Mutating a nanobody against a GyrI-like protein

The target was a GyrI-like domain-containing protein from Actinomycetes, and the sequence used may be just one domain of it.

Target sequence: MTSIRIIEGTEQPTAGIRERVRMDDLASFFSRAFHDTLEALQEQGVSASGAPFGKYYGTPTETVDVEAGYPIVTHFVPTRNVISGMLPAGRRLEATHVGPYKTIGSTYADAARLMSEANLAPAGLMWESYLSDPTTDPDPQHLLTRICWPVTKTATTSKHEDRR

The binder was a nanobody of 118 residues, numbered here sequentially along the chain rather than by an antibody scheme.

Starting nanobody: QVQLQESGGGLVQAGGSLRLSCAASGSTDSIFATGWYRQAPGKEREFVAAIFSYGVTAYADSVKGRFTISRDNAKNTVYLQMNSLKPEDTAVYYCAVLDAGGGWKLYWGQGTQVTVSS

In silico complex, binder last:
């Protein structure tokens, strides 16, 4: 069952890799980023504190500005191309998509409708947390993806003579 | 495994329209994005358009306003509507699918020829 809520989220420190990646290089990017981040954490004795994430900045073009990695709870010293980062605190839409990832678009549509009804708009970034591991449970009906979508209040709709 | 079947290419006069289709079959449950790329003879393959599972679309600057990507989830098919075609759009068009399930894999179609005559 999919749930969608507006919450006040807490900050979550992360370790990961951020690159501007061509769309056709995203598969190799995610594979490398998750592997290299886990390797760097292991070298420092730091444990991932939860599921891997993908964080997307801005609007895609022929490239995507993306960060991928793992949440942490202890200090991580950046090494090679693995950086310290965070999943920001603040007001956000949070949704958990249950089931096949190919249907996640319906959850995003419901999320966008909820934002609009609440007079909220996306703040220009979002992330997904991949809560289930298909190598241990391959049933696509059991897949869990958390969507986190920071929001701001909708500005008054304007023509060229906006008055505020 | 994802198998892709492209269709809809052909010969069209400048200013005309074509609609390309990319039908996906097999293990389609974890598709994250579907994109269109094109390659003209002697040139590198270039990005044309993409649609992400969450409904966001992206376009190369050279096609913005003329091409529209859309998705029909019931048919596992992504479309590229190409309007106001120019001779510069002549290329082999490839569909690509990025599948997140099973470790992020990219699958390519066979390509379909689009030829725009002046």
């Amino acid at each position: 069952m999919t749930s969608i809520r507006i919450i006040e989220g807490t900050e979550q420190p992360t370790a990961g890799i951020r690159e501007r990646v061509r769309m056709d290089d995203l598969a190799s990017f995610f594979s490398r980023a998750f592997h290299d981040t886990l390797e760097a954490l292991q070298e420092q004795g730091v444990s991932a504190s939860g599921a891997p994430f993908g964080k997307y900045y801005g609007t895609p073009t022929e490239t995507v500005d993306v960060e991928a990695g793992y949440p942490i709870v202890t200090h991580f010293v950046p090494t090679r191309n693995v950086i310290s980062g965070m999943l920001p605190a603040g007001r956000r839409l949070e949704a958990t998509h249950v089931g096949p990832y190919k249907t996640i678009g319906s959850t995003y549509a419901d999320a966008a409708r909820l934002m609009s009804e609440a007079n909220l708009a996306p703040a220009g970034l979002m992330w997904e947390s991949y809560l289930s591991d298909p190598t241990t449970d391959p049933d696509p009906q059991h897949l869990l993806t958390r969507i986190c979508w920071p929001v701001t209040k909708t500005a008054t709709t304007s023509k060229h003579e906006d008055r505020r | 495994q994802v198998q892709l079947q492209e269709s809809g290419g052909g010969l069209v006069q400048a200013g005309g329209s074509l609609r390309l289709s990319c039908a996906a079959s097999g293990s389609t449950d974890s598709i994250f994005a579907t994109g269109w790329y094109r390659q003209a003879p002697g040139k590198e393959r270039e990005f044309v358009a993409a649609i992400f599972s969450y409904g966001v679309t992206a376009y190369a600057d050279s096609v913005k306003g003329r091409f529209t990507i859309s998705r029909d989830n019931a048919k596992n098919t992504v479309y590229l509507q190409m309007n106001s075609l120019k001779p510069e759009d002549t290329a082999v068009y490839y569909c690509a699918v990025l599948d997140a399930g099973g470790g992020w894999k990219l699958y390519w179609g066979q390509g379909t020829q689009v030829t725009v005559s002046s």

The site on the target included a helical stretch bearing L26, A27, F30, S31 and F34, with M23 and D24 in the loop before it, and another running from Y101 to Y108. Strand residues Y56 and Y130 and the loop from P60 to E62 also contributed. The starting nanobody placed CDR1 by target Y101 and K102, CDR2 between P60 and Y108, and CDR3 along the A27 helix, while its framework reached D24 and the P60 loop.

All structures and binding changes described here came from computational prediction, and none was measured at the bench. Each mutant was made from the best design at that point, the baseline, and compared with it.

The first mutant, G35→L in CDR1, was predicted to be damaging. The glycine had made no consistent contact with the target, and with leucine there the complex could not be modelled reliably. Glycine has no side chain, so it may have been leaving room that the interface needed. The starting design remained the baseline.

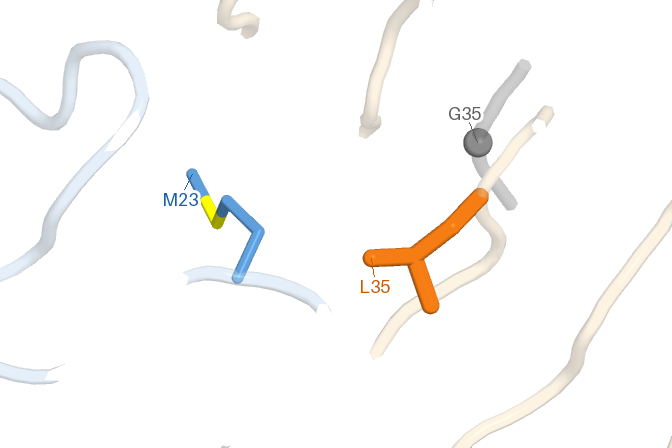
G35→L near target M23, with the old side chain in gray, the new one in orange and target residues in blue. Throughout, dashed lines are the polar contacts of just the one model drawn; a bond that most other predictions lack is treated as absent in the text.

G103→R in CDR3 was predicted to be tolerated, with about the same result as the baseline. The glycine had only grazed target S31, and the arginine found no lasting partner. Its long, charged side chain probably pointed into solvent. The mutation was not kept.

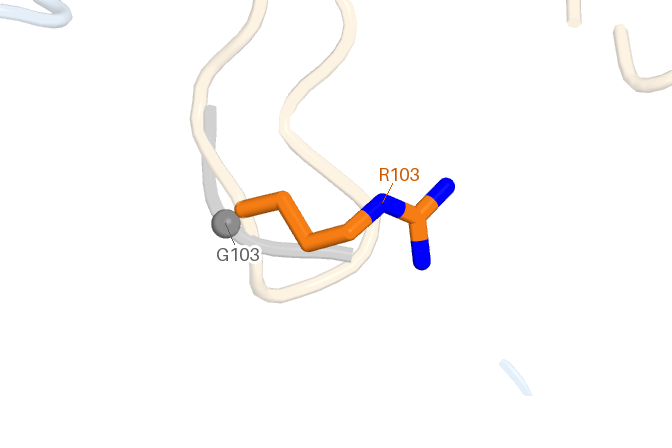
G103→R, with the old binder laid onto the new pose and no target residue close enough to be drawn.

L98→Y, also in CDR3, was expected to give a much weaker binder. The leucine had rested against target L26 and A27, a good match of aliphatic surfaces, whereas the tyrosine mutant had no dependable pose. A rigid ring with a polar tip was probably too much to fit against that helix, and leucine stayed.

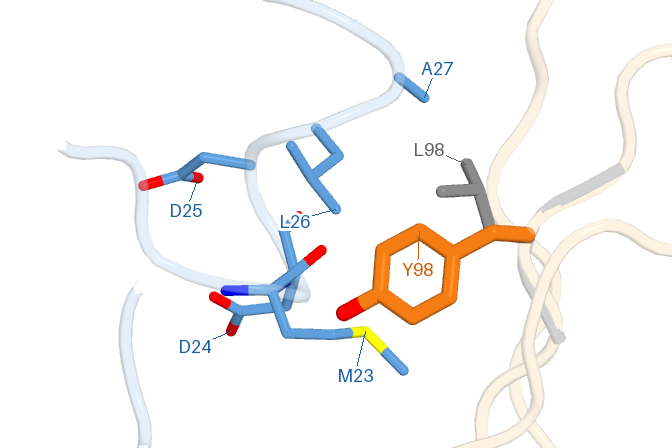
L98→Y laid onto the earlier design's pose, with target residues M23 through A27.

The pair D29→T in CDR1 and A58→Y in CDR2 scored far below the baseline. Binder D29 had lain against target P100 and P140, with backbone hydrogen bonds to Y101 and K102 and a salt bridge to K102. Binder A58 had sat against target P60 and T61. The mutant could not be placed with confidence. Threonine's branching might have disturbed the backbone pairing, or tyrosine might have crowded the P60 loop, but the effects could not be separated. Both were dropped.

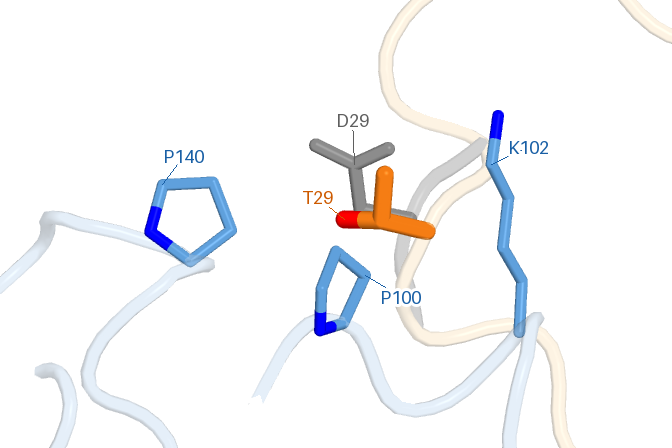
D29→T laid onto the earlier design's pose, with target P100, K102 and P140.

S53→A in CDR2 was predicted to boost binding greatly. The alanine preserved the serine's backbone hydrogen bond to target G105 and added contact with Y101. In the binder framework, N73 now hydrogen-bonded to the backbone of target K102, and N76 also bonded to that lysine. A methyl group likely suited the aromatic neighbour better than a hydroxyl, which is costly to bury without a partner, and may have let the nanobody seat more closely. This mutant became the baseline.

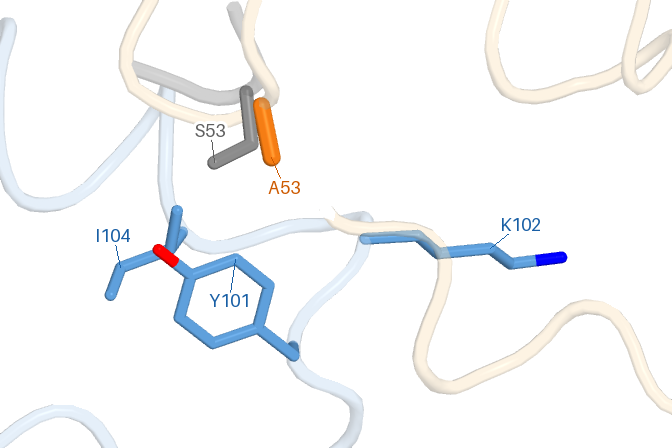
S53→A with target Y101, K102 and I104.

A58→L in CDR2 was predicted to diminish binding. Leucine touched the same target residues as alanine, P60 and T61, but its surroundings changed. Binder F52 lost target P60 and picked up L26, and binder D61 gained a backbone-mediated hydrogen bond with target E62 while bringing its own negative charge close to that glutamate. The extra bulk seemed to shift CDR2 into a poorer fit, so alanine was retained.

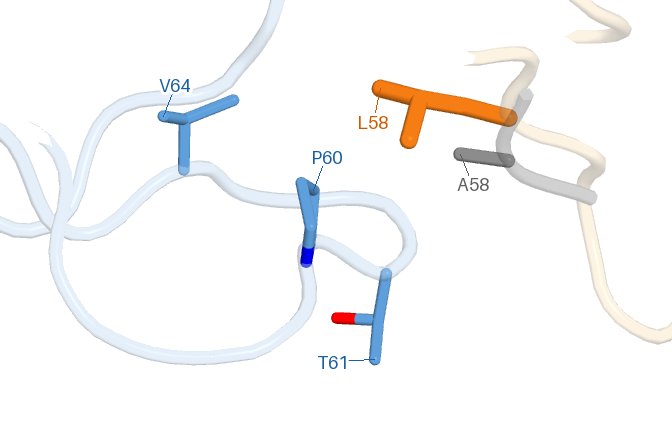
A58→L with target P60, T61 and V64.

G35→W in CDR1 was predicted to be very harmful. In this baseline the glycine lightly brushed target M23, and the tryptophan left no trustworthy model of the complex. Taken with the leucine result, this suggested that the space beside M23 could not take a bulky side chain. The baseline was unchanged.

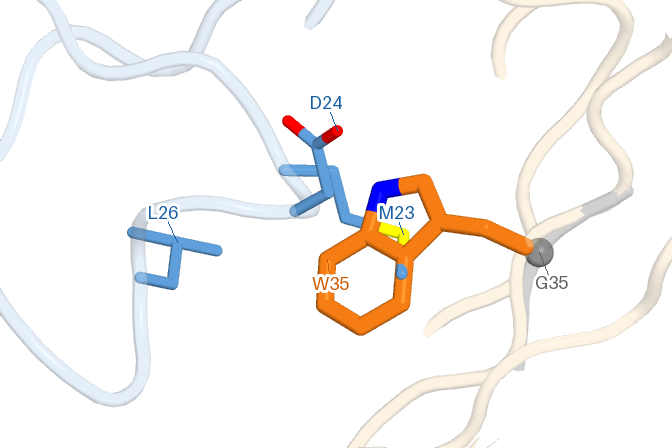
G35→W laid onto the earlier design's pose, with target M23, D24 and L26.

F52→W in CDR2 was predicted to be advantageous. The phenylalanine had been nestled among target M23, P60 and V64, and the tryptophan held on to these while also reaching L26. The broader indole ring presumably filled this hydrophobic patch more completely, linking the P60 loop to the helix. It joined A53 in the new baseline.

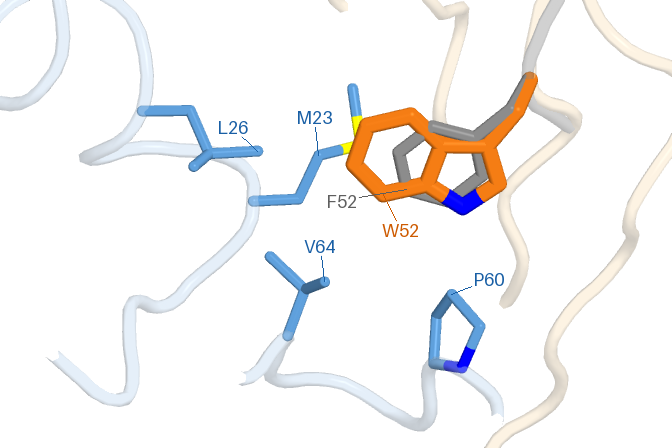
F52→W with target M23, L26, P60 and V64.

Y54→S in CDR2 together with L106→D in CDR3 was expected to make a stronger binder. Serine still touched target Y108, as the tyrosine had. The leucine had leaned on target D24, while the aspartate made only glancing contact with D24 and A27. Elsewhere, binder R45 formed a salt bridge with target D24 and binder W52 reached target Y56, although the backbone hydrogen bond from binder G103 to target S31 was lost. Smaller side chains may have let the surfaces settle together, but neither mutation could be credited alone. Both were carried forward.

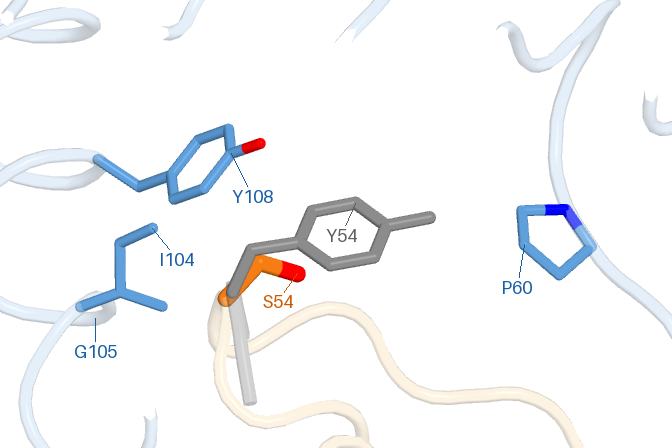
Y54→S with target P60, I104, G105 and Y108.

S30→P in CDR1 scored far below this baseline. The serine had only skimmed target Y101 and L143. Proline made firmer contact with Y101, but the nanobody moved: binder T28 lost its hydrogen bond to target K102, and binder D29 lost its backbone bonds to Y101 and K102. Proline restricts the main chain and lacks an amide hydrogen, so it probably bent the loop away from the shape needed for that pairing. It was discarded.

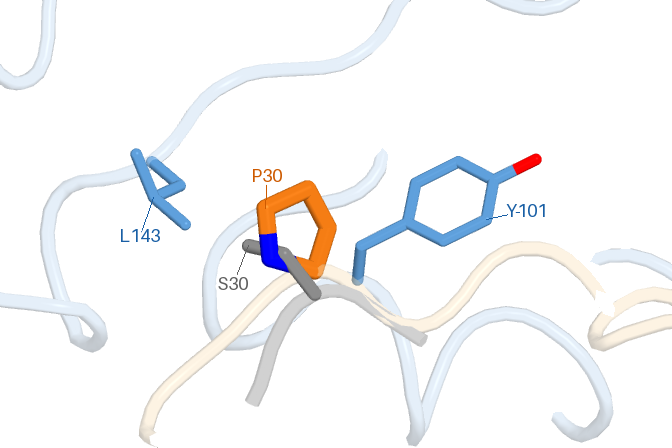
S30→P with target Y101 and L143.

D29→S in CDR1 was predicted to be harmless, leaving binding about where it was. The salt bridge to target K102 disappeared, but serine maintained the contact with P100 and P140 and the backbone hydrogen bonds to Y101 and K102. This suggested that the position worked mainly through its backbone, and that losing the charge was unlikely to explain the earlier D29→T, A58→Y result. The baseline kept its aspartate.

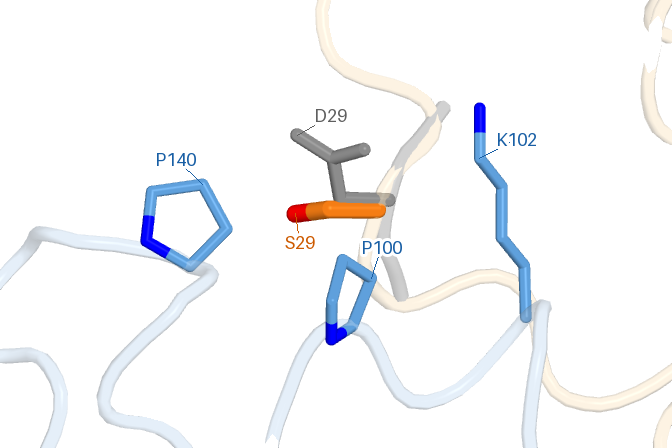
D29→S with target P100, K102 and P140.

Combining A58→I in CDR2 with L98→M in CDR3 was predicted to be severely damaging. The alanine had touched target T61 and the leucine L26 and A27, and no convincing pose emerged once they were replaced. Branched isoleucine could have crowded the loop, in line with the other larger residues at binder position 58, and flexible methionine could have fitted the helix less well. The blame could not be assigned, and neither was kept.

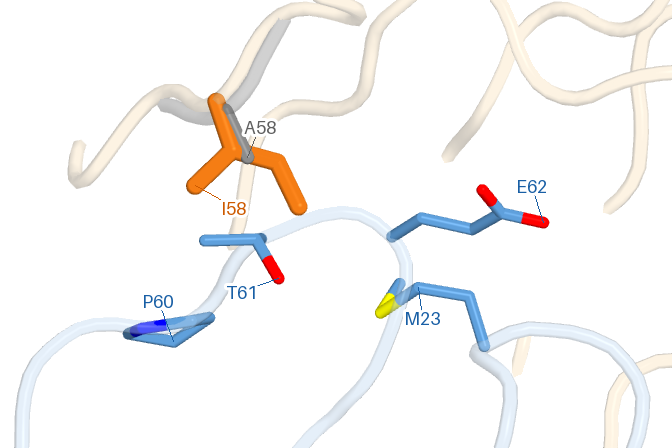
A58→I laid onto the earlier design's pose, with target M23, P60, T61 and E62.

A53→H in CDR2 with W104→F in CDR3 was expected to give a weaker binder. Histidine retained alanine's contact with target Y101 and its backbone bond to G105, reached I104 and hydrogen-bonded to E128. Phenylalanine stayed against target A27, F30 and F34 but lost the tryptophan's contact with S31. Binder A58, N73 and A100 also gained contact with target P60, K102 and Y101, respectively. These mostly added contacts did not explain the decline. The cost might have come from burying a polar imidazole or from shrinking the CDR3 ring, and the baseline stood.

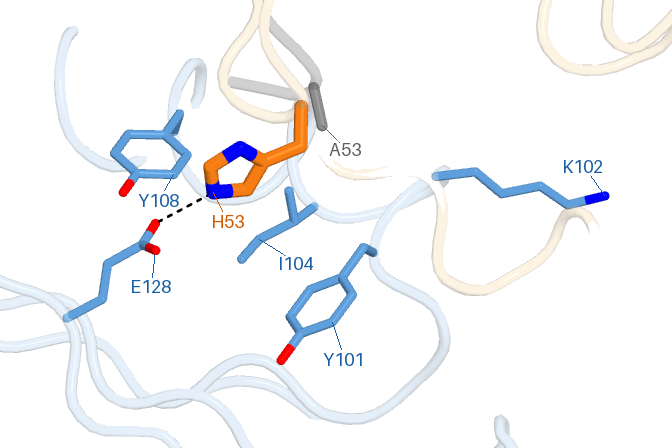
A53→H with target Y101, K102, I104, Y108 and E128.

F32→R in CDR1 scored about level with the baseline. Arginine lay against target Y101 and Y130 just as phenylalanine had. Its long stem and flat guanidinium group can both sit well on aromatic rings, but this brought no evident gain and it was not adopted.

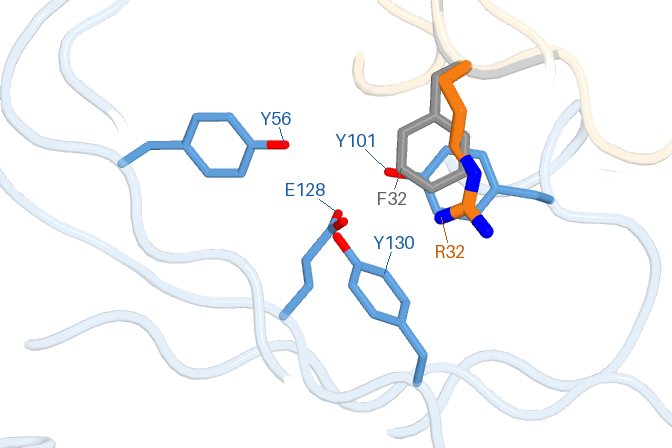
F32→R with target Y56, Y101, E128 and Y130.

T28→D in CDR1 with W104→K in CDR3 was predicted to diminish binding sharply. The threonine had hydrogen-bonded to target K102, and the tryptophan had covered A27, F30, S31 and F34. The mutant had no reliably defined binding position. Putting a charged lysine on that largely hydrophobic helix face seemed the likelier cause, though the aspartate was never tested alone. Both were set aside.

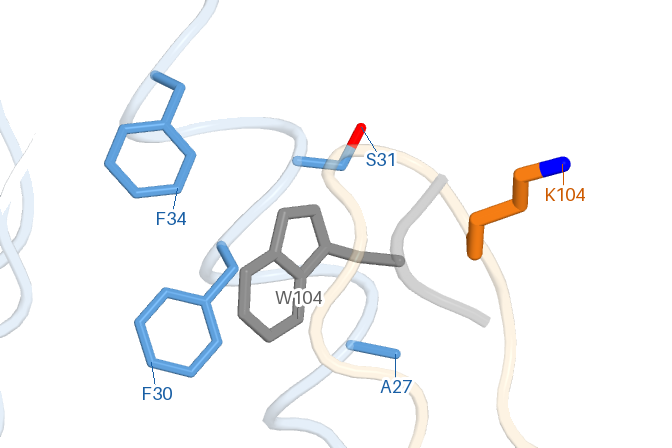
W104→K laid onto the earlier design's pose, with target A27, F30, S31 and F34.

F32→I in CDR1 was predicted to be tolerated, with little net change. Isoleucine gave up the ring's contacts with target Y101 and Y130 and held no others, and binder T28 lost its hydrogen bond to target K102. Meanwhile binder W104 reached target Y130 and binder D106 settled against A27, which may have compensated. An aromatic ring thus appeared optional here, though phenylalanine stayed in the baseline.

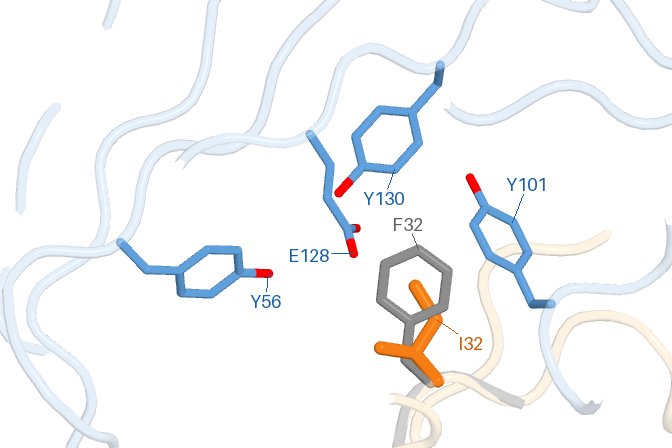
F32→I with target Y56, Y101, E128 and Y130.

S54→D in CDR2 was predicted to be highly damaging. Aspartate still touched target Y108, but the nanobody shifted. Binder W52 lost target L26 and Y56, and binder F32 exchanged Y130 for Y56. Since both tyrosine and serine had been accommodated here, the trouble was probably charge rather than size, as a carboxylate is costly to shield from water. Serine remained.

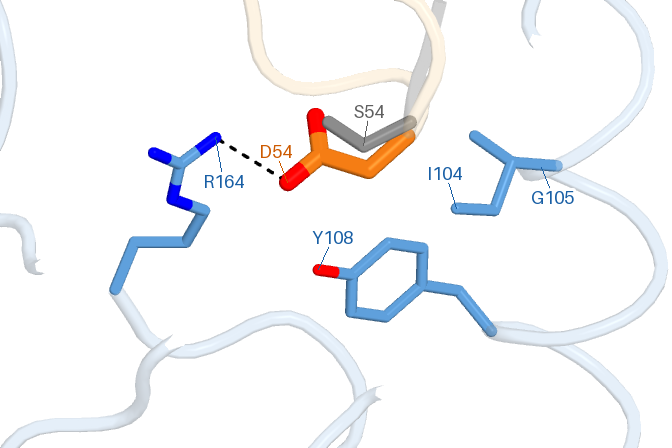
S54→D with target I104, G105, Y108 and R164.

The best design overall therefore carried F52→W, S53→A, Y54→S and L106→D. It scored far above the starting nanobody, and its interface was modelled with confidence.

Final nanobody: QVQLQESGGGLVQAGGSLRLSCAASGSTDSIFATGWYRQAPGKEREFVAAIWASGVTAYADSVKGRFTISRDNAKNTVYLQMNSLKPEDTAVYYCAVLDAGGGWKDYWGQGTQVTVSS

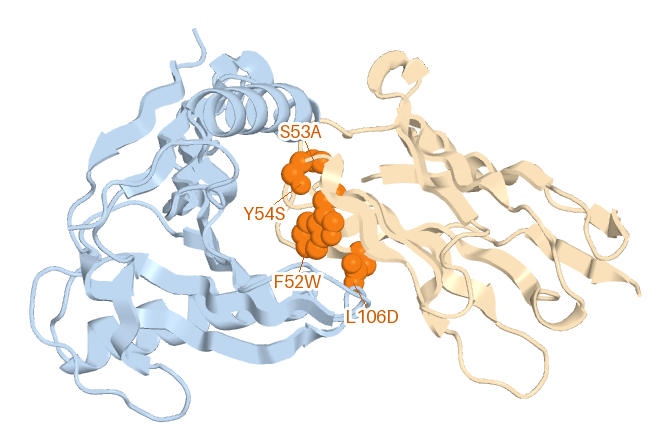
The final complex, with the target in pale blue, the binder in pale orange and the side chains that differ from the start as orange spheres.

For this target, the predictions favored a large aromatic at binder position 52, with tryptophan spanning target M23, L26, Y56, P60 and V64. Beside it they favored alanine at 53, against target Y101 with its backbone bonded to G105, and an uncharged residue at 54 against Y108. Binder L98 and W104 supplied hydrophobic cover for the target helix from L26 to F34, and no design replacing either held up, although W104 was only changed in pairs. Polar contacts completed the modelled interface: the backbone of binder residue 29 paired with target Y101 and K102, binder N73 and N76 bonded to K102, and binder Y37 and R45 engaged target D24. Serine at binder position 54 and aspartate at 106 were favored together, with their separate effects unknown.

The predictions left some freedom at binder positions 32 and 103 and did not require the charge at 29. They favored keeping glycine at 35 and alanine at 58, and avoiding bulk at either, proline at 30, aspartate at 54, tyrosine at 98 and probably a charged side chain at 104.